Designing a minibinder for an ADF-H domain

The target, an ADF-H domain-containing protein from Macrostomum lignano, poses a mixed chemical problem. It offers a helix whose greasy side chains lie among positive charges, with polar loops alongside. A binder must cover the greasy surface without stranding charged groups away from water.

Target sequence: PICLQASGVKVQQEVLDTFQEIKTNHCYRYLLFGFVNNDKEIGVLKKAPADATYNEFIEDLKDSVNRKVGCYAVYDLVFEFEESKQKRSRLVFVSWGPDGIPIRQKMLIASSKVELKNKLQGIFKELQASGIDEASEECMLELCRQGDRGAN

Starting binder, 71 residues: QSTYEIIREFMKEVLKESGAPKLIKEVDKLSDEEVLEIYRSLRPIFRAFLEIRRAQGIKISPEIIRFFLEN

Computed backbone of the complex, before any changes:
């Protein structure tokens, strides 16, 4: 039984349940996850309503910098393909380890990312950002459009 | 090879594997005391990372393995 199900951080059930809600119902624009319980667990920090704007997401990332912590996000990006004009919805996992927070926090975000992602099936792309310019809406759209075109 | 060097090497490996290699330079700037403080603070996460990689058959330095299993 040694190392059978070793885990360095507990992902709270609410994270998994809320992820399933955004994945199946598209009921939130984005979710924020982060460390709680003295950094022993990952919990839900925010459930942004479906009409939330990208600017609101950016403000949350800036607030994370002010609070000297990193976080994760799942963003339900709605965009159109250039040629078909057909709208698509894709879940993007964001890992936010911004410049200016303590190195301990950057390590915490980086080292826990894989375990969290392994529990979140259905993520289309991952965006890893350390600055607001890397998390812009333009970066998010470019990331999603590249992959979709190559698949078909 | 000192304890601090062992911890630094493991931190760098974690960063490479986690897709955050630009943080490697920040590890080199830490004092020995800061390195130990971060290790103690994040030990359960670091140890779990090591154990998962060992279960996957990924080769890790015997000195690193022994350190984390004993500390």
């Amino acid at each position: 039984p040694i190392c059978l199900q070793a885990s360095g951080v507990k992902v709270q059930q609410e994270v998994l349940d809320t992820f399933q809600e955004i994945k199946t119902n598209h009921c939130y624009r984005y979710l924020l996850f982060g460390f709680v319980n003295n950094d022993k667990e990952i919990g839900v920090l925010k459930k942004a309503p479906a009409d939330a704007t990208y600017n609101e997401f950016i403000e949350d990332l800036k607030d994370s910098v002010n609070r000297k912590v990193g976080c994760y996000a799942v963003y339900d990006l709605v965009f159109e393909f250039e040629e078909s004009k057909q709208k698509r919805s894709r879940l993007v996992f964001v890992s936010w380890g911004p410049d200016g927070i303590p190195i301990r926090q950057k390590m915490l975000i980086a080292s826990s990312k894989v375990e969290l992602k392994n529990k979140l099936q259905g993520i289309f792309k991952e965006l890893q950002a350390s600055g607001i310019d890397e998390a812009s809406e333009e970066c998010m759209l470019e990331l999603c459009r590249q992959g979709d075109r190559g698949a078909n | 090879q000192s304890t601090y060097e062992i911890i630094r090497e493991f931190m760098k490996e974690v960063l490479k594997e986690s897709g955050a290699p630009k943080l490697i330079k920040e590890v080199d700037k830490l004092s020995d005391e800061e390195v130990l403080e971060i290790y103690r603070s994040l030990r359960p996460i670091f140890r779990a990372f090591l154990e998962i990689r060992r279960a996957q058959g990924i080769k890790i330095s015997p000195e690193i393995i022994r350190f984390f299993l004993e500390n």

All structures here are computed, and every verdict on binding comes from assessing those models, not from measurement. Each round mutates the parent, meaning the best design so far.

1. Q: If we introduce Ile38Val and Ile45Thr, should we expect the binder to improve? A: No, expect a decline. Ile45 packs against target Gly8 and Ser111, whereas the smaller, polar Thr45 hydrogen-bonds to the backbone of target Ala6. Val38 settles against target Arg104 and Met107, but the binder shifts and its Leu42 and Phe46 lose packing, which may outweigh those gains.

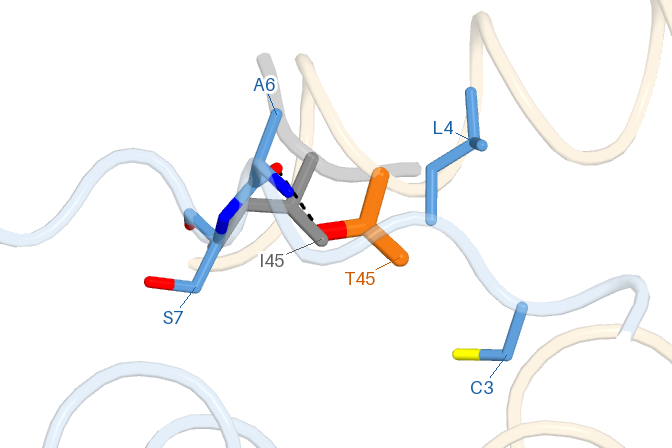
Ile45Thr near target Ala6 and Ser7, with the parent overlaid on the new pose; old side chains are gray, new ones orange and target residues blue. The close-ups each come from a single predicted structure, whose polar contacts are dashed; the text follows the consensus of the predictions, so the two can differ.

2. Q: Up, down or flat: how do Glu26Arg and Leu42Lys affect predicted binding? A: Sharply down. The variant has no reliable placement on the target. Glu26 forms a salt bridge with target Lys106, and Leu42 lies against target Arg104 and Leu108. Both replacements bring positive charge toward positive neighbours, so either could be responsible.

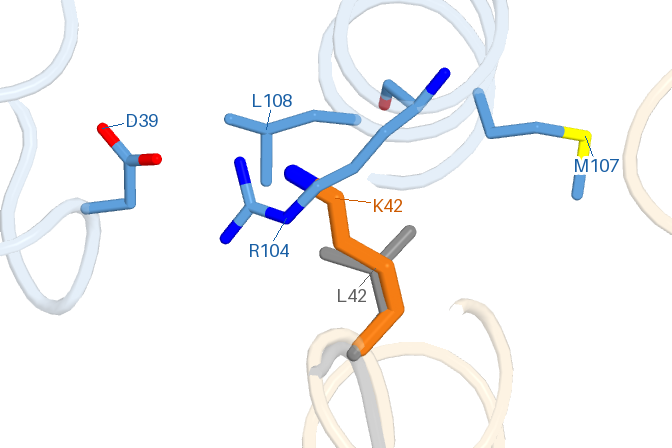
Leu42Lys laid onto the parent's pose, near target Arg104, Met107 and Leu108.

3. Q: Which is predicted to bind more tightly, the Met11Tyr, Leu42Ile variant or the parent? A: The parent. Tyr11 rests on target Met107 as methionine does. Ile42 keeps target Leu108 but trades Arg104 for Met107. A bulky ring or a differently branched chain may fit less well, though the contacts do not say which.

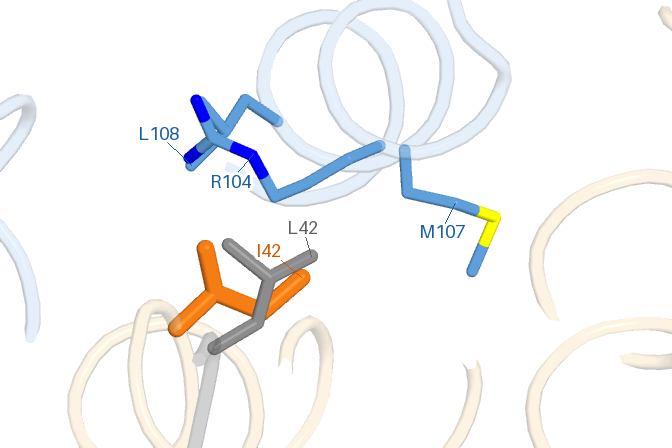
Leu42Ile beside target Arg104, Met107 and Leu108.

4. Q: Does predicted binding rise after Glu26Gln and Phe46Lys? A: No, it falls steeply, and the model cannot place the binder with confidence. Glutamine lacks the charge that pairs with target Lys106, while lysine puts a charge where Phe46 covers greasy target Met107. This round alone cannot separate the two.

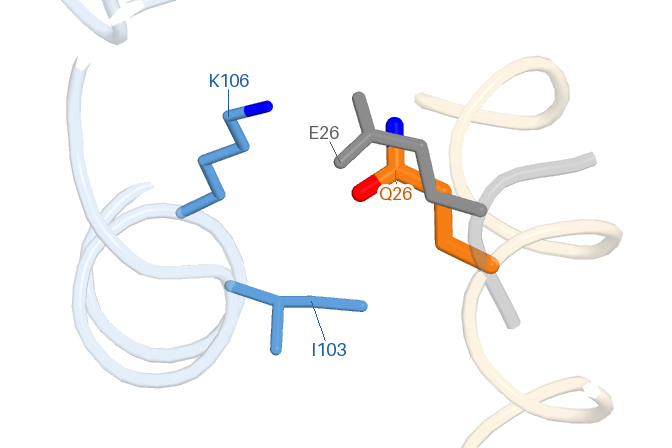
Glu26Gln beside target Ile103 and Lys106.

5. Q: Should we expect Gly19Asp and Ser41Pro to improve the binder? A: No, expect a large decline. Asp19 keeps glycine's backbone hydrogen bond to target Gln128, but Pro41 gives up serine's hydrogen bond and packing with target Arg104. The binder shifts, and its Leu42 leaves target Arg104 and Leu108. Proline may distort the binder's third helix, though Asp19 could also contribute.

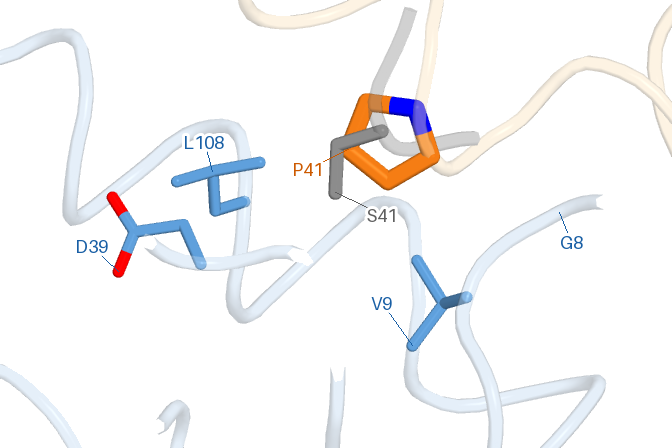
Ser41Pro near target Gly8, Val9, Asp39 and Leu108, with the parent overlaid on the new pose.

6. Q: Does Leu42Glu send predicted binding up, down or nowhere? A: Far down. No dependable pose remains, and this time a lone mutation is responsible. Glutamate might seem a partner for target Arg104, but leucine also covers target Leu108, and burying a carboxylate there is probably too costly.

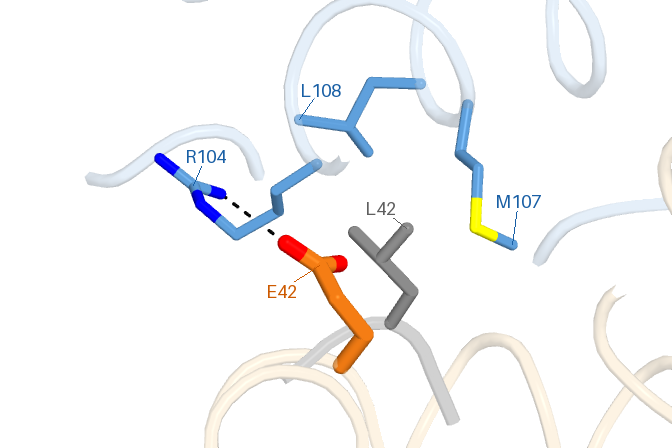
Leu42Glu beside target Arg104, Met107 and Leu108.

7. Q: Compare the Leu15Gln, Ser41Ala variant with the parent: which is modelled to bind more tightly? A: Neither; they look equivalent. Gln15 loses leucine's contact with target Met107, and Ala41 packs on target Arg104 without serine's hydrogen bond. Binder Val14 picks up target Met107 and Ala110, perhaps compensating.

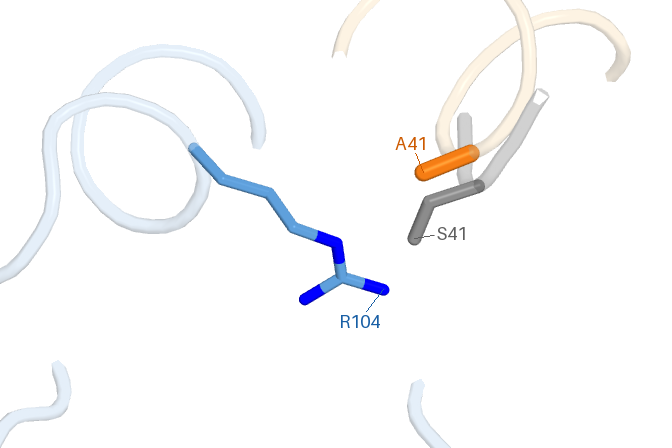
Ser41Ala beside target Arg104.

8. Q: Is binding predicted to rise after Gln1Glu and Ile45Pro? A: No, it falls. Position 1 has no lasting target contact either way. Pro45 replaces isoleucine's packing with glancing contacts to target Leu4, Ala6 and Gly8. The binder moves, and its Lys22 loses a salt bridge to target Glu134. The mid-helix proline is the likelier cause.

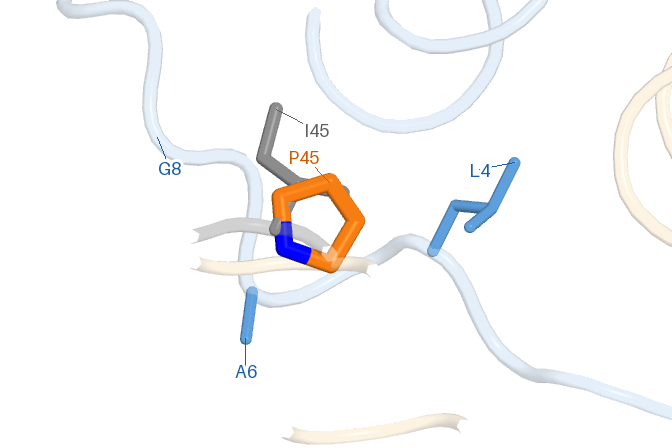
Ile45Pro near target Leu4, Ala6 and Gly8, with the parent overlaid on the new pose.

9. Q: If we introduce Glu51Arg, should we expect an improvement? A: Yes, improvement is expected, and this variant becomes the parent. Glu51 only grazes target Cys3, and Arg51 only grazes target Leu4, Gln5 and Ser7, so local contacts explain little. Elsewhere, binder Val14 gains target Met107 and Ala110, and binder Leu30 gains target Ile103, suggesting a subtly better seating.

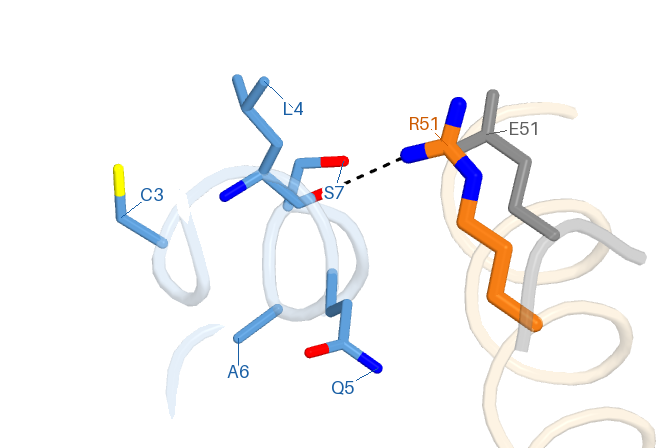
Glu51Arg beside the target loop from Cys3 to Ser7.

10. Q: Up, down or flat: what does Ser18Asn do to predicted binding? A: Down. Ser18, in the binder's first helix, hydrogen-bonds to the backbone of target Ala110. Asparagine bonds to the backbone of target Val114 instead, while binder Val14 and Leu30 lose their recently gained packing. The larger side chain may keep the surfaces from settling together.

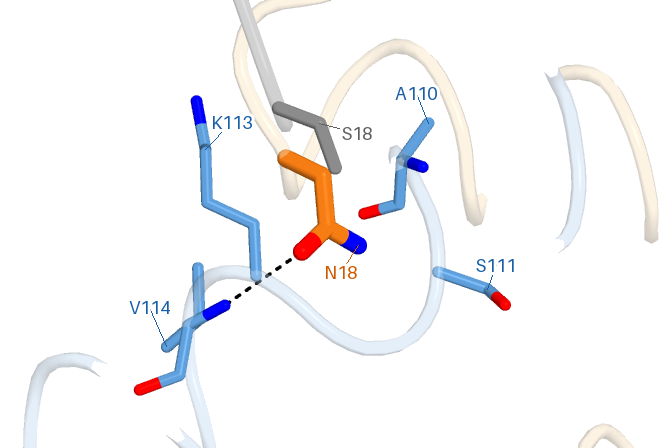
Ser18Asn beside target Ala110, Ser111, Lys113 and Val114.

11. Q: Which has the stronger predicted binding, the Ser18Asn, Pro44Asp variant or the parent? A: The parent. Asn18 again lacks serine's hydrogen bond to target Ala110, and Asp44, like proline, hardly reaches target Gly8. Since Ser18Asn alone already lowers the prediction, it could account for this decline.

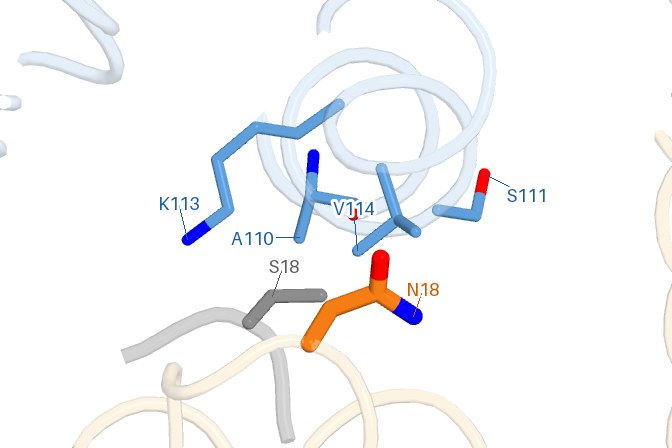
Ser18Asn, from the double mutant, beside target Ala110, Ser111, Lys113 and Val114.

12. Q: Does Ile45Pro on its own raise predicted binding? A: No, it lowers it greatly. In this parent Ile45 lies against target Ser111 and Ser112, whereas Pro45 meets target Ser7 in a shifted pose. Binder Phe46 also loses target Met107. Proline cannot donate a backbone hydrogen bond, so it probably disturbs the helix as well as removing bulk.

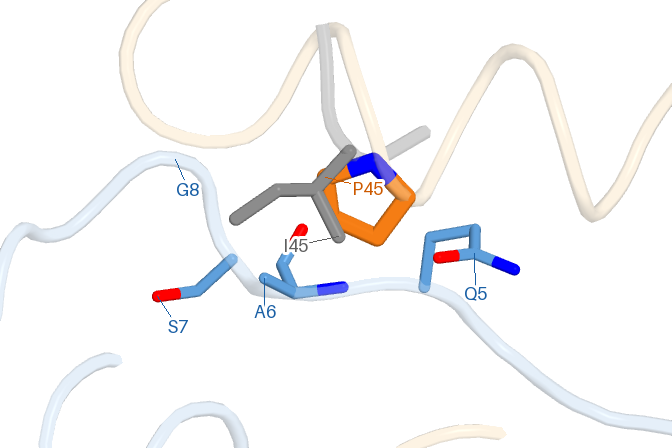
Ile45Pro near target Gln5 through Gly8, with the parent overlaid on the new pose.

13. Q: Should we expect an improvement from Glu26Gln and Phe46Leu? A: No, expect no meaningful change. Gln26 loses the salt bridge to target Lys106 but also ends a likely repulsion from target Asp99. Leu46 only brushes target Met107 and Ser111, which phenylalanine covers. Tolerance of Gln26 here points to Lys46 as the main problem in round 4, although the parents differ.

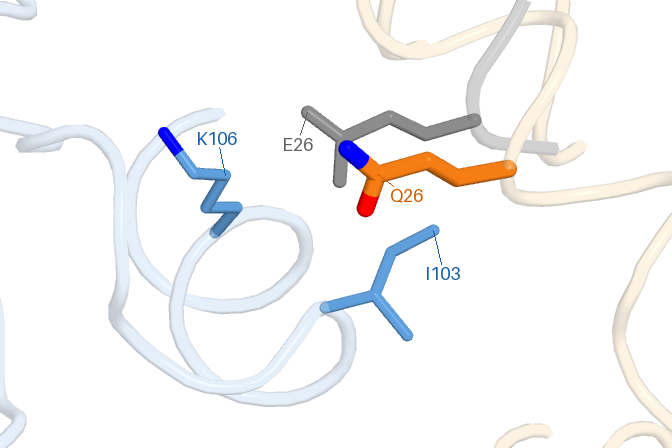
Glu26Gln near target Ile103 and Lys106.

14. Q: Do Ser41Glu and Arg53Asn move predicted binding up, down or not at all? A: Up, and both mutations pass into the new parent. Glu41 keeps serine's packing on target Arg104 and replaces its hydrogen bond with a salt bridge. Position 53 scarcely meets target Val114 before or after. The charge pair is an appealing explanation, but neither mutation is tested alone.

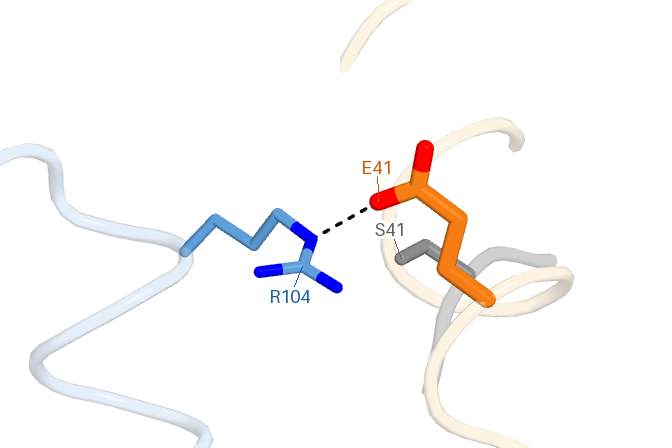
Ser41Glu beside target Arg104.

15. Q: Compare the Ala20Met, Leu23Glu variant with the parent: which is expected to bind more tightly? A: The variant, which becomes the parent. Ala20, in a binder loop, has no steady contact, whereas Met20 reaches target Lys106, Ala110 and Gln128. Glu23 keeps leucine's packing on target Lys106, though it sits near the like charge of target Asp99. Binder Lys22 switches its salt bridge from target Glu134 to Asp99. Added packing may drive the gain, but the pair shares the credit.

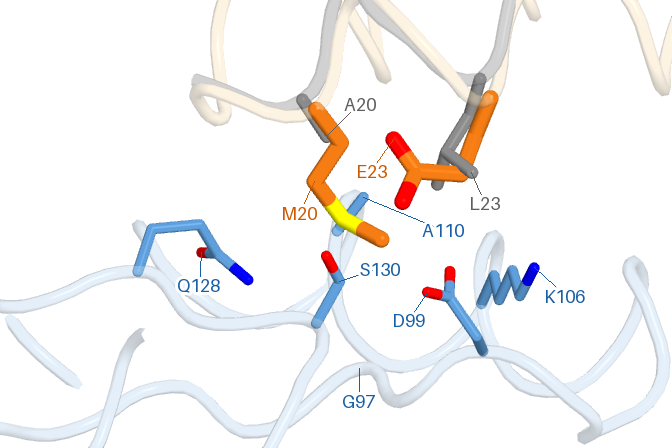
Ala20Met and Leu23Glu near target Asp99, Lys106, Ala110 and Gln128.

16. Q: Does predicted binding rise after Leu42Arg and Ile52Phe? A: No, it falls. Phe52 keeps isoleucine's contacts with target Val114 and Glu115. Arg42 retains target Leu108 and hydrogen-bonds to the backbone of target Arg104, but loses leucine's packing on Arg104 and Met107. Charge at this greasy spot is again the likelier cause, perhaps softened by arginine's long reach.

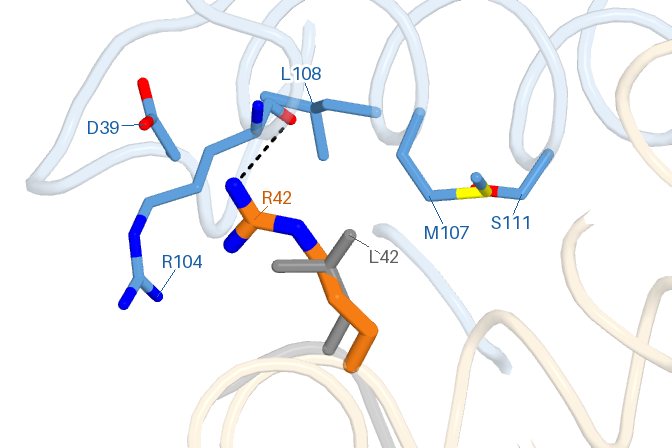
Leu42Arg beside target Arg104, Met107 and Leu108.

17. Q: If we introduce Pro44Thr, should we expect the binder to improve? A: No, expect about the same result. Both residues just skim target Ser7 and Gly8, suggesting a peripheral position. Binder Arg51 gains a hydrogen bond to the backbone of target Leu4, while binder Leu42 loses target Arg104. The parent stays.

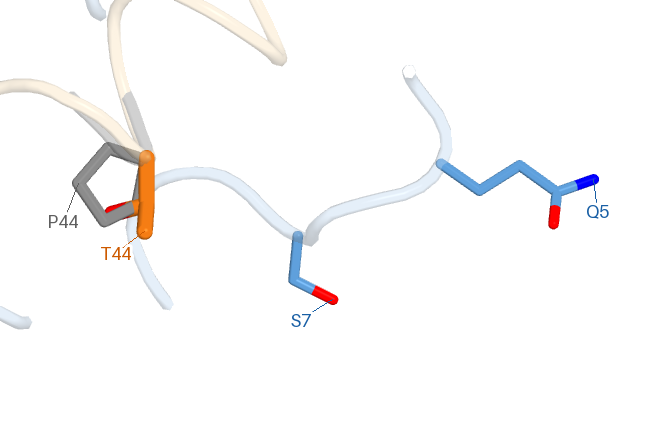
Pro44Thr near target Gln5 and Ser7.

18. Q: Up, down or flat: how do Ile45Met and Ala48Val affect predicted binding? A: Flat, so neither is kept. Met45 retains target Val9 and exchanges Ser111 and Ser112 for Leu108. Val48 packs on target Ser7, Gly8 and Glu115, where alanine has little contact. Both remain hydrophobic, and their gains and losses may cancel.

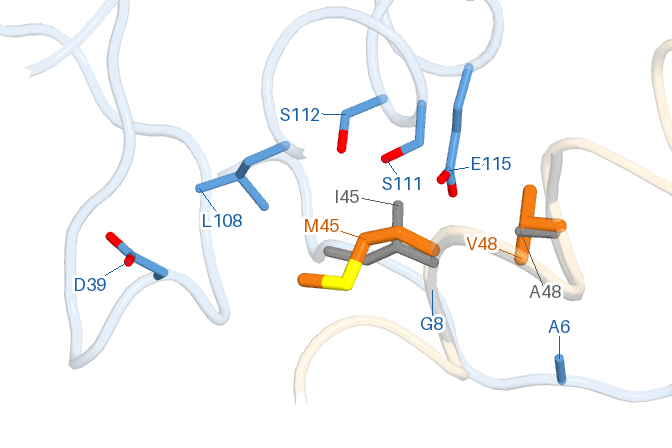
Ile45Met and Ala48Val near target Gly8, Leu108, Ser111, Ser112 and Glu115.

The best design is the round 15 variant, carrying Ala20Met, Leu23Glu, Ser41Glu, Glu51Arg and Arg53Asn. Its interface is modelled with confidence, and it is predicted to bind far better than the starting binder.

Final sequence: QSTYEIIREFMKEVLKESGMPKEIKEVDKLSDEEVLEIYRELRPIFRAFLRINRAQGIKISPEIIRFFLEN

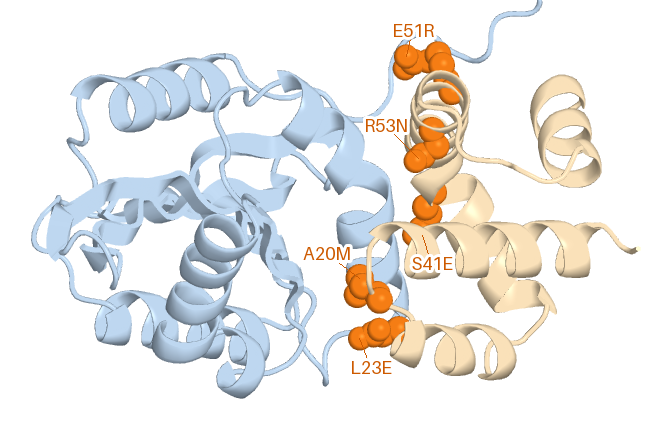
The final complex, with the target pale blue, the binder pale orange and side chains that differ from the start as orange spheres.

What does this target want? The predictions favor a hydrophobic core over target Met107, Leu108 and Ser111, built around binder Leu42, Ile45 and Phe46, with Met11, Val14 and Leu15 alongside. Leucine is the best residue tried at 42, while 45 and 46 appear to accept other sizeable nonpolar side chains. At 18, the small serine that bonds to the backbone of target Ala110 is preferred to asparagine.

Around that core, the predictions favor Arg51 near the target's N-terminal loop, Glu41 facing target Arg104 (tested with Asn53), and Met20 reaching target Ala110 (tested with Glu23). Binder Pro44 and the salt bridge from binder Glu26 seem negotiable. The models argue against charge at binder position 42 and probably 46, and against proline at 45 and probably 41: charge pairs seem best placed at the rim, with the centre kept greasy and its supporting helix intact.